# Side-chain swaps in a nanobody against a universal stress protein

The target is a universal stress protein from Bacillales: MYQKILLATDGSEHSQRAAENAVHITKTNEDAELEIVYVIDAKKAKTDVLNHWNSSDVNDIRKQQMKIARKLAEEANVTYHVNILHGEPGPTIVDYANQHDFDMVIIGSRGLNSLQEFVLGSVSHKVAKRVDCPVLIVK

The starting nanobody, numbered sequentially like the target, is: QVQLQESGGGLVQAGGSLRLSCAASGNISSLYSMGWYRQAPGKEREFVAAITRTGYTNYADSVKGRFTISRDNAKNTVYLQMNSLKPEDTAVYYCASEIFDYWGQGTQVTVSS

Predicted starting complex, target first:
Amino acid sequence: MYQKILLATDGSEHSQRAAENAVHITKTNEDAELEIVYVIDAKKAKTDVLNHWNSSDVNDIRKQQMKIARKLAEEANVTYHVNILHGEPGPTIVDYANQHDFDMVIIGSRGLNSLQEFVLGSVSHKVAKRVDCPVLIVK
Amino acid sequence: QVQLQESGGGLVQAGGSLRLSCAASGNISSLYSMGWYRQAPGKEREFVAAITRTGYTNYADSVKGRFTISRDNAKNTVYLQMNSLKPEDTAVYYCASEIFDYWGQGTQVTVSS
């Protein structure tokens, strides 16, 4: 069954539900491992993420998202690892996933557009199109 | 708590090379992705290179092909090999643990023309 599962997040919506599903699926196999990946987009983050800050609790969305996923994995006694990647989120997640032989990639979606139709965000669309393994998109 | 100590900086001629080291101590079980950042006088700190726990690397466009990041997990040390150095590489170089925002004190790299 699935043994290497990637949870990819860029700090967008639905991150908690994606993390819950990733932990649940990983837990079904005692030998499975969850890799939690956050992508820093240097072009959009500017330097305010990289500059001196007063504290992490005000401006550290990436740490908050990673804390949620880490806490869920710890509470479920799931083996997990955390990695930070740098680059444009879609292409970076695709490159990483295809180089590391994951059995499944899990990513959140963007929800509905103004016509109340389900719409994939640019990252989840690119992941679904280009990743070589099964992709679970969590609404 | 993790403590990060950079070393290997110095003065070098343009076209030369330096290797920076970042030694980690303390609660090293919290080390995941490690990175190098730099800050030139009067400029904002910028990303240089990062390496994941599993060895996947990322580089800023300005250093690709010239700089190589690596890690030795047995020694809890991350390295930055800097080749073909240019005067614009002059900066204080910082090692960081990216998830927990641990930073070293920095090491000066000066590239003369």

Structures and outcomes alike are computed, so every result is a prediction rather than a measurement.

## CDR1 and CDR3 along the target's strand

Round 1 puts lysine in place of both Tyr32 and Ser33, phenylalanine in place of Thr52 and tryptophan in place of Ile99. The original residues line the target's Val82–Ile84 strand, with Ser33 hydrogen-bonding to its backbone. The predicted verdict is greatly reduced binding. No reliable pose emerges to show which swap is responsible.

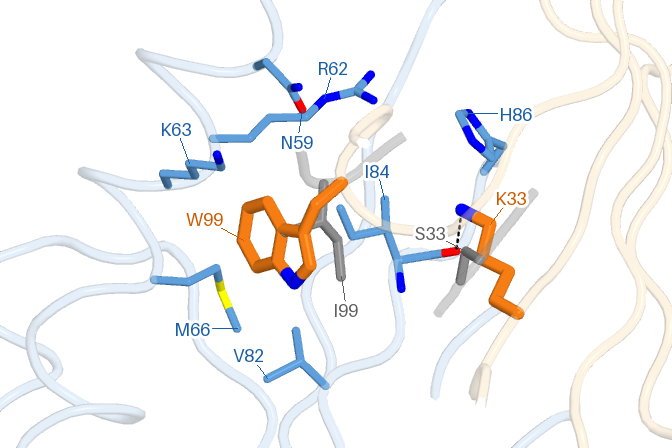
Tryptophan in place of Ile99 and lysine in place of Ser33 near target Val82 and Ile84, with old side chains gray, new ones orange and target residues blue. The close-ups each come from a single predicted structure, whose polar contacts are dashed; some don't hold up in repeat predictions, and the text doesn't count them.

Round 2 tries proline in place of Thr54, valine in place of Glu98 and methionine in place of Ile99. Thr54 grazes the target, Glu98 hydrogen-bonds to target His86, and Ile99 rests on target Val82 and Ile84. In modelled binding, the advantage goes to the incumbent, the best design so far. The variant's pose is uncertain, leaving the cause open.

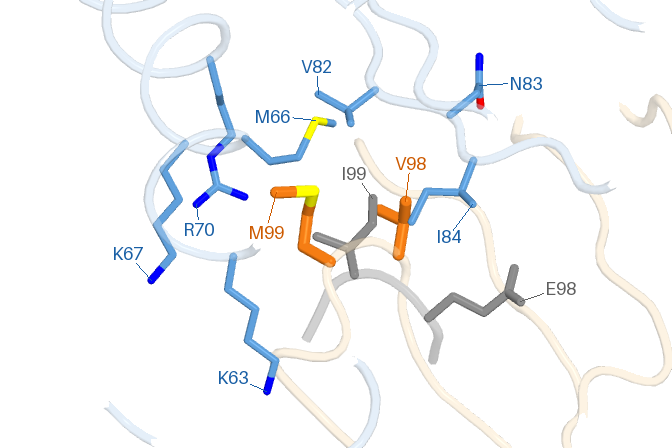
Methionine in place of Ile99 and valine in place of Glu98, near target Met66 and Ile84.

## CDR2 between strand and helix

Round 3 puts lysine in place of Tyr56, which lies against target Leu85, Tyr96 and His100 and hydrogen-bonds to Asp95. Computed against the incumbent, the outcome is strongly negative for binding. There is no dependable pose, but a flexible, charged chain probably cannot replace the ring's broad packing surface.

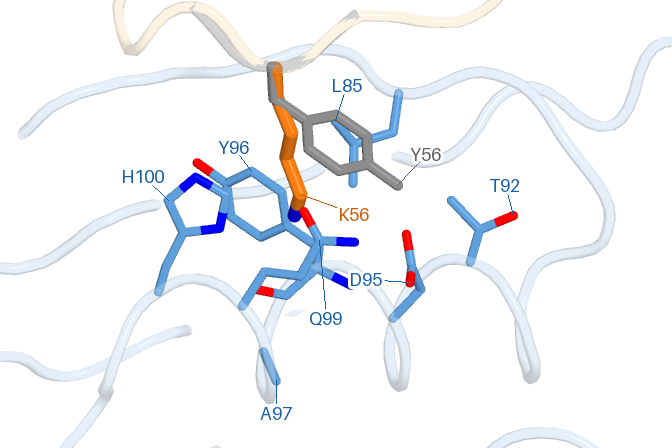
Lysine in place of Tyr56, overlaid on the earlier pose beside target Asp95 and Tyr96.

Round 4 tries glutamate in place of Thr52, which touches target Asn83. Given this swap, the model would expect much diminished binding. It cannot place the variant reliably; perhaps the site has little room for a longer, charged side chain.

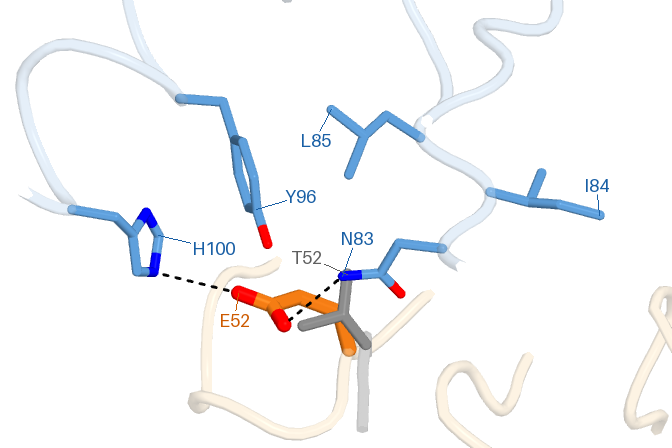
Glutamate in place of Thr52, near target Asn83 and Leu85.

Round 5 combines lysine in place of Tyr32, tyrosine in place of Arg53, glutamate in place of Tyr56 and serine in place of Asp101. Their respective target partners include Val82, His81, Asp95 and Lys63. In silico, affinity declines steeply relative to the incumbent. No pose is trustworthy, though losing Tyr56 may contribute, as round 3 suggests.

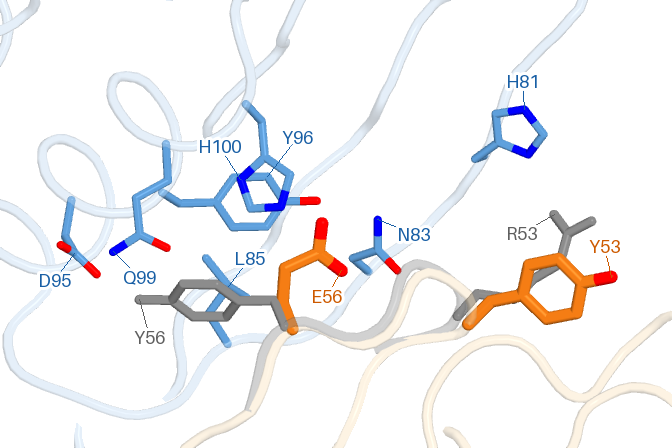
Glutamate in place of Tyr56 and tyrosine in place of Arg53, overlaid on the earlier pose near target Asp95 and His81.

## Around the backbone of target Ile84 and His86

Round 6 puts proline in place of Ser33, serine in place of Thr52 and alanine in place of Glu98, which touch target Ile84, Asn83 and His86 respectively. The predicted verdict is sharply reduced binding. The pose is unresolved, but proline and alanine lack the polar side chains that may help anchor the nanobody here.

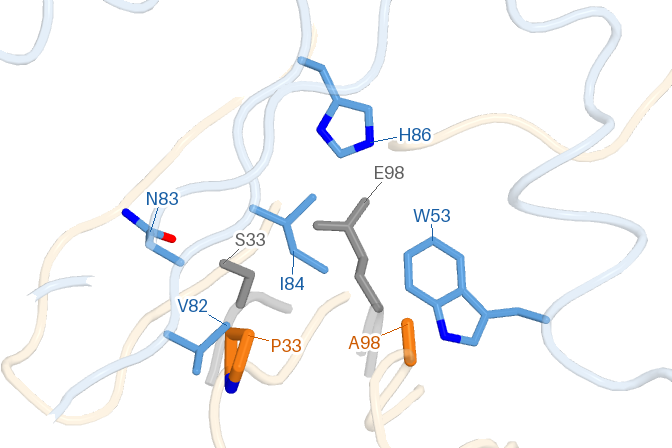
Alanine in place of Glu98 and proline in place of Ser33, near target Ile84 and His86.

Round 7 tries glutamine in place of Asn58, which rests on target His86 and hydrogen-bonds to its backbone. Against the incumbent, the predicted binding advantage goes to the variant. Gln58 keeps both contacts and reaches target Leu85, so its extra methylene probably adds packing while preserving the amide. It is carried forward.

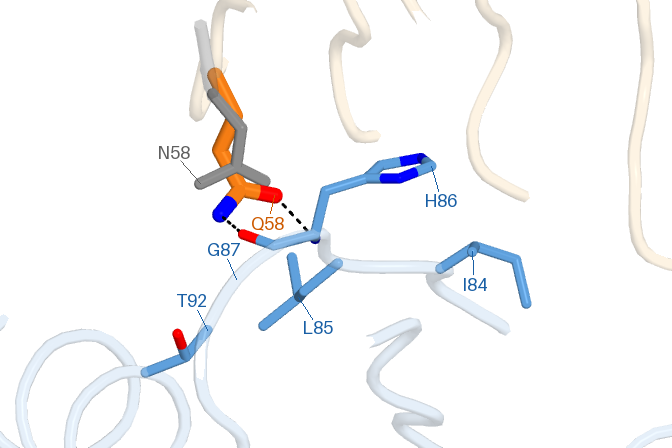
Glutamine in place of Asn58, near target Leu85 and His86.

Round 8 puts glutamine in place of Thr52, isoleucine in place of Tyr56 and tryptophan in place of Phe100, whose target partners include Asn83, Tyr96 and Arg70 respectively. The computed outcome is heavily negative for binding. No clear pose explains it, although positions 52 and 56 are each sensitive to a single swap.

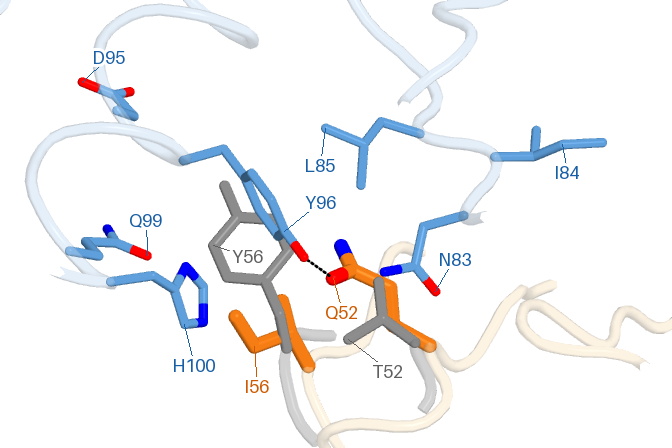
Isoleucine in place of Tyr56 and glutamine in place of Thr52, near target Tyr96 and Asn83.

Round 9 tries arginine in place of Leu31, which skims target His81 and Val82, and glutamine in place of Ser33, which touches target Asn83 and bonds to the Ile84 backbone. Given this pair, the model would expect improved binding, and both swaps stay. Gln33 keeps the backbone bond, while Arg31 finds no lasting partner. The nanobody shifts and loses some packing on target His86 and Met66, so the contacts do not explain the gain.

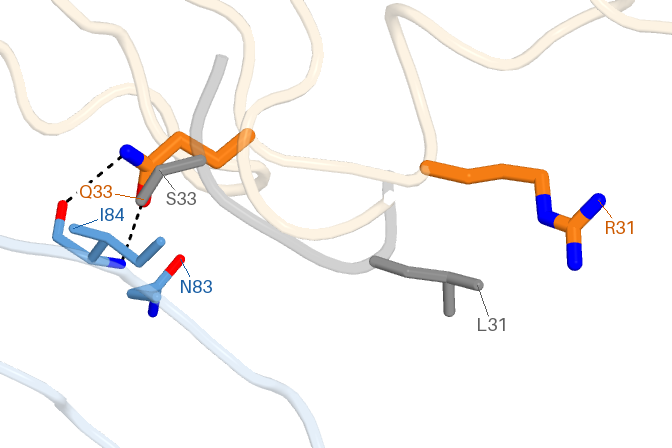
Glutamine in place of Ser33 and arginine in place of Leu31, with target Asn83 and Ile84.

Round 10 puts asparagine in place of Gln58, which contacts target Leu85 and the His86 backbone, and threonine in place of Phe100, which leans on target Arg70. In silico, affinity is on par with the incumbent, which stays. Asn58 now matches glutamine's contacts, so the extra length may matter only in some poses. Thr100 loses Arg70, perhaps offset by Tyr56 gaining contacts with target Asp95 and Gln99.

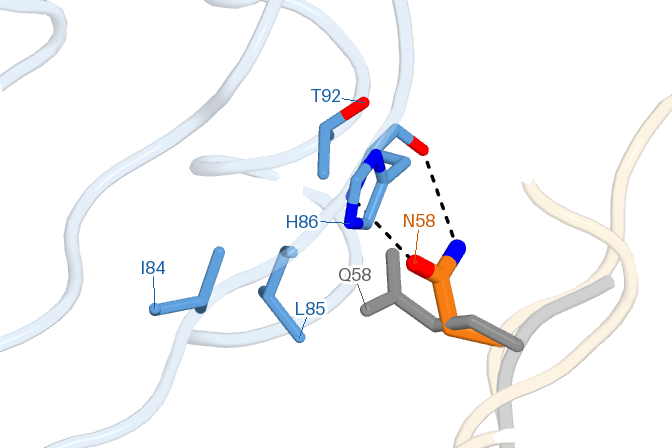
Asparagine in place of Gln58, near target Leu85 and His86.

Round 11 pairs aspartate in place of Gln33, which sits on target Ile84, with threonine in place of Phe100, on target Arg70. The predicted verdict is greatly reduced binding. Asp33 keeps the backbone bond in a shifted pose, but its packing moves to target Asn83. Since Thr100 also appears in round 10's tie, aspartate is the likelier cause, possibly because shielding its charge from water is costly.

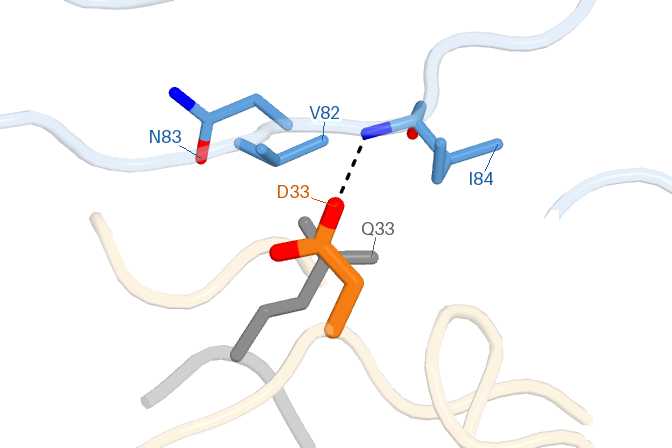
Aspartate in place of Gln33, near target Asn83 and Ile84.

## Target His81 and its neighbours

Round 12 puts threonine in place of both Gln33 and Arg53, leucine in place of Thr54 and glutamate in place of Asp101. On the target, the old residues respectively bond to Ile84, bond to His81, brush His100 and form a salt bridge with Lys63. The modelled binding advantage goes to the variant, the new incumbent.

The pose shifts. Thr33 bonds to the backbone of target Val82 and Ile84, and both threonines bond to target Asn83. Leu54 meets target Lys4, Glu35, His100 and Phe102, while Glu101 pairs with target Lys67 and Arg70. Binder Arg31 also gains a backbone bond to target Val82. Closer strand pairing and broader packing plausibly help, but no swap is isolated.

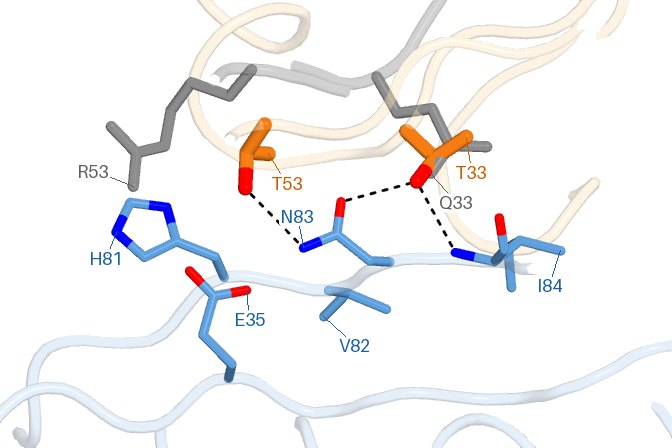
Threonine in place of both Gln33 and Arg53, near target His81 through Ile84.

Round 13 tries isoleucine in place of both Thr53 and Leu54, and glycine in place of Glu101, whose contacts are those just described. Computed against the incumbent, the outcome is strongly negative for binding. With no credible pose, the missing hydroxyl, altered branching and lost charge all remain possible causes.

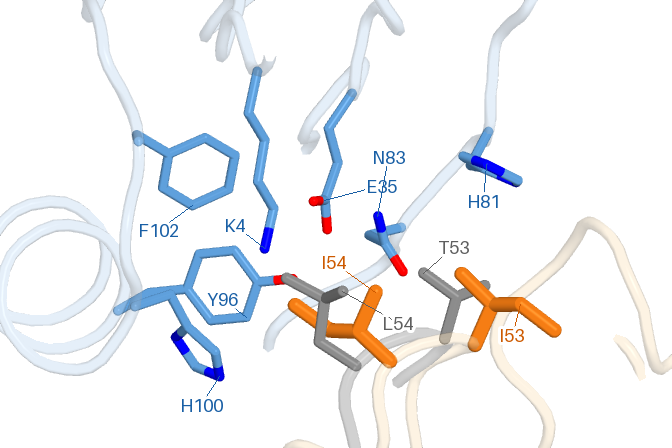
Isoleucine in place of both Leu54 and Thr53, near target Asn83 and Phe102.

## The helices flanking the strand

Round 14 puts asparagine in place of Ala50, phenylalanine in place of Ile99 and lysine in place of Tyr102. Ala50 grazes target His86, Ile99 touches target Met66 and Val82, and Tyr102 has no regular partner. Given these swaps, the model would expect improved binding, and all are kept.

Asn50 bonds to the target's Ile84 backbone, Phe99 extends its packing to target Arg70, and Lys102 makes no stable contact. Binder Glu98 trades a salt bridge with Arg70 for contacts with target Ile84 and His86. The amide and the ring may both contribute.

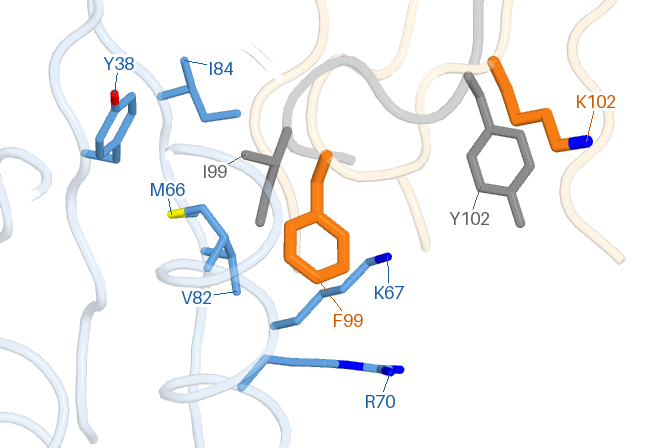
Phenylalanine in place of Ile99 and lysine in place of Tyr102, with target Met66, Arg70 and Val82.

Round 15 tries tyrosine in place of Phe99, which lies against target Met66, Arg70 and Val82. In silico, affinity is about level with the incumbent, so Phe99 stays. Tyr99 also touches target Lys67, but the shared ring probably does the work.

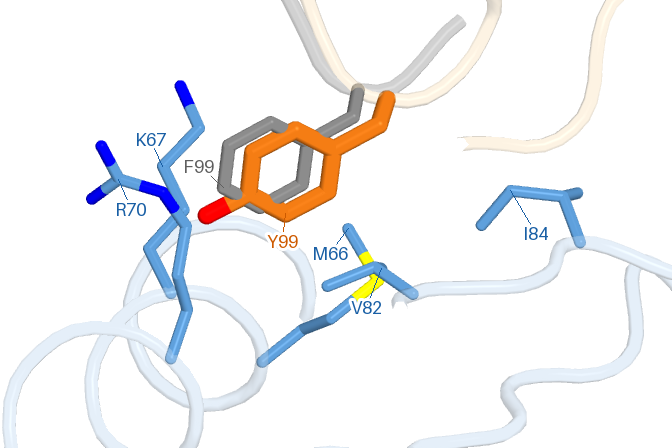
Tyrosine in place of Phe99, near target Met66, Lys67 and Arg70.

Round 16 puts arginine in place of Ser30, leucine in place of Tyr32, phenylalanine in place of Leu54 and glutamine in place of Tyr56. Their respective target partners include His81, Arg70, Phe102 and Asp95. The predicted verdict is far weaker binding. Arg30 and Leu32 lose their predecessors' hydrogen bonds, Phe54 leaves target His100 and Phe102, and Gln56 retains only target Tyr96. These losses probably add up.

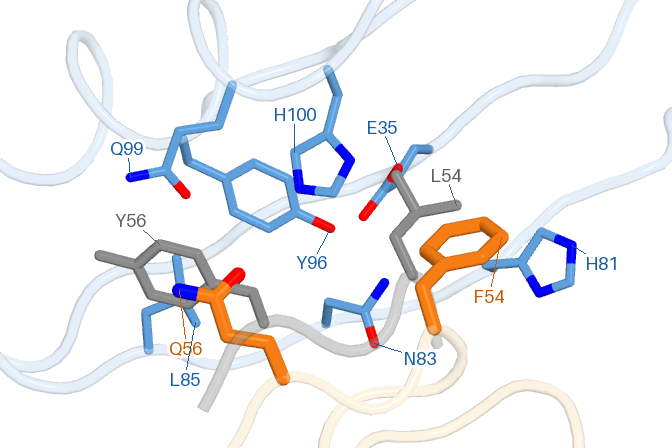
Glutamine in place of Tyr56 and phenylalanine in place of Leu54, near target Tyr96 and Glu35.

## The whole interface

The best design is round 14's, predicted to bind far better than the start: QVQLQESGGGLVQAGGSLRLSCAASGNISSRYTMGWYRQAPGKEREFVANITTLGYTQYADSVKGRFTISRDNAKNTVYLQMNSLKPEDTAVYYCASEFFEKWGQGTQVTVSS

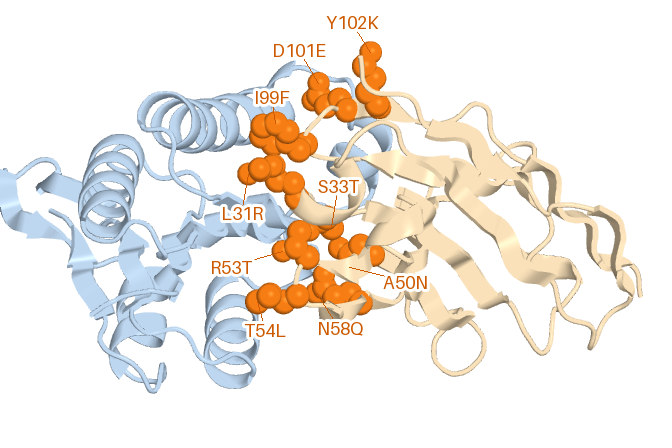
The final complex, with the target pale blue, the binder pale orange and side chains that differ from the start as orange spheres.

The predictions favor a binder that follows the target's Tyr80–His86 strand with backbone hydrogen bonds and neutral polar side chains: Thr33, Asn50, Thr53 and Gln58. Of these, only Gln58 shows its gain alone. Beside the strand, they favor compact Thr52, aliphatic Leu54 and aromatic Tyr56 on one side, and a ring at binder position 99 on the other. Binder Tyr32, Glu98 and Glu101 supply polar partners for target Arg70, His86 and Lys63, though none is tested singly.

The predictions argue most directly against glutamate at binder position 52 and lysine at 56, and every variant that replaces Thr52 or Tyr56 fares much worse. Charge or proline at binder position 33 also looks unfavorable, on the weaker evidence of combined swaps.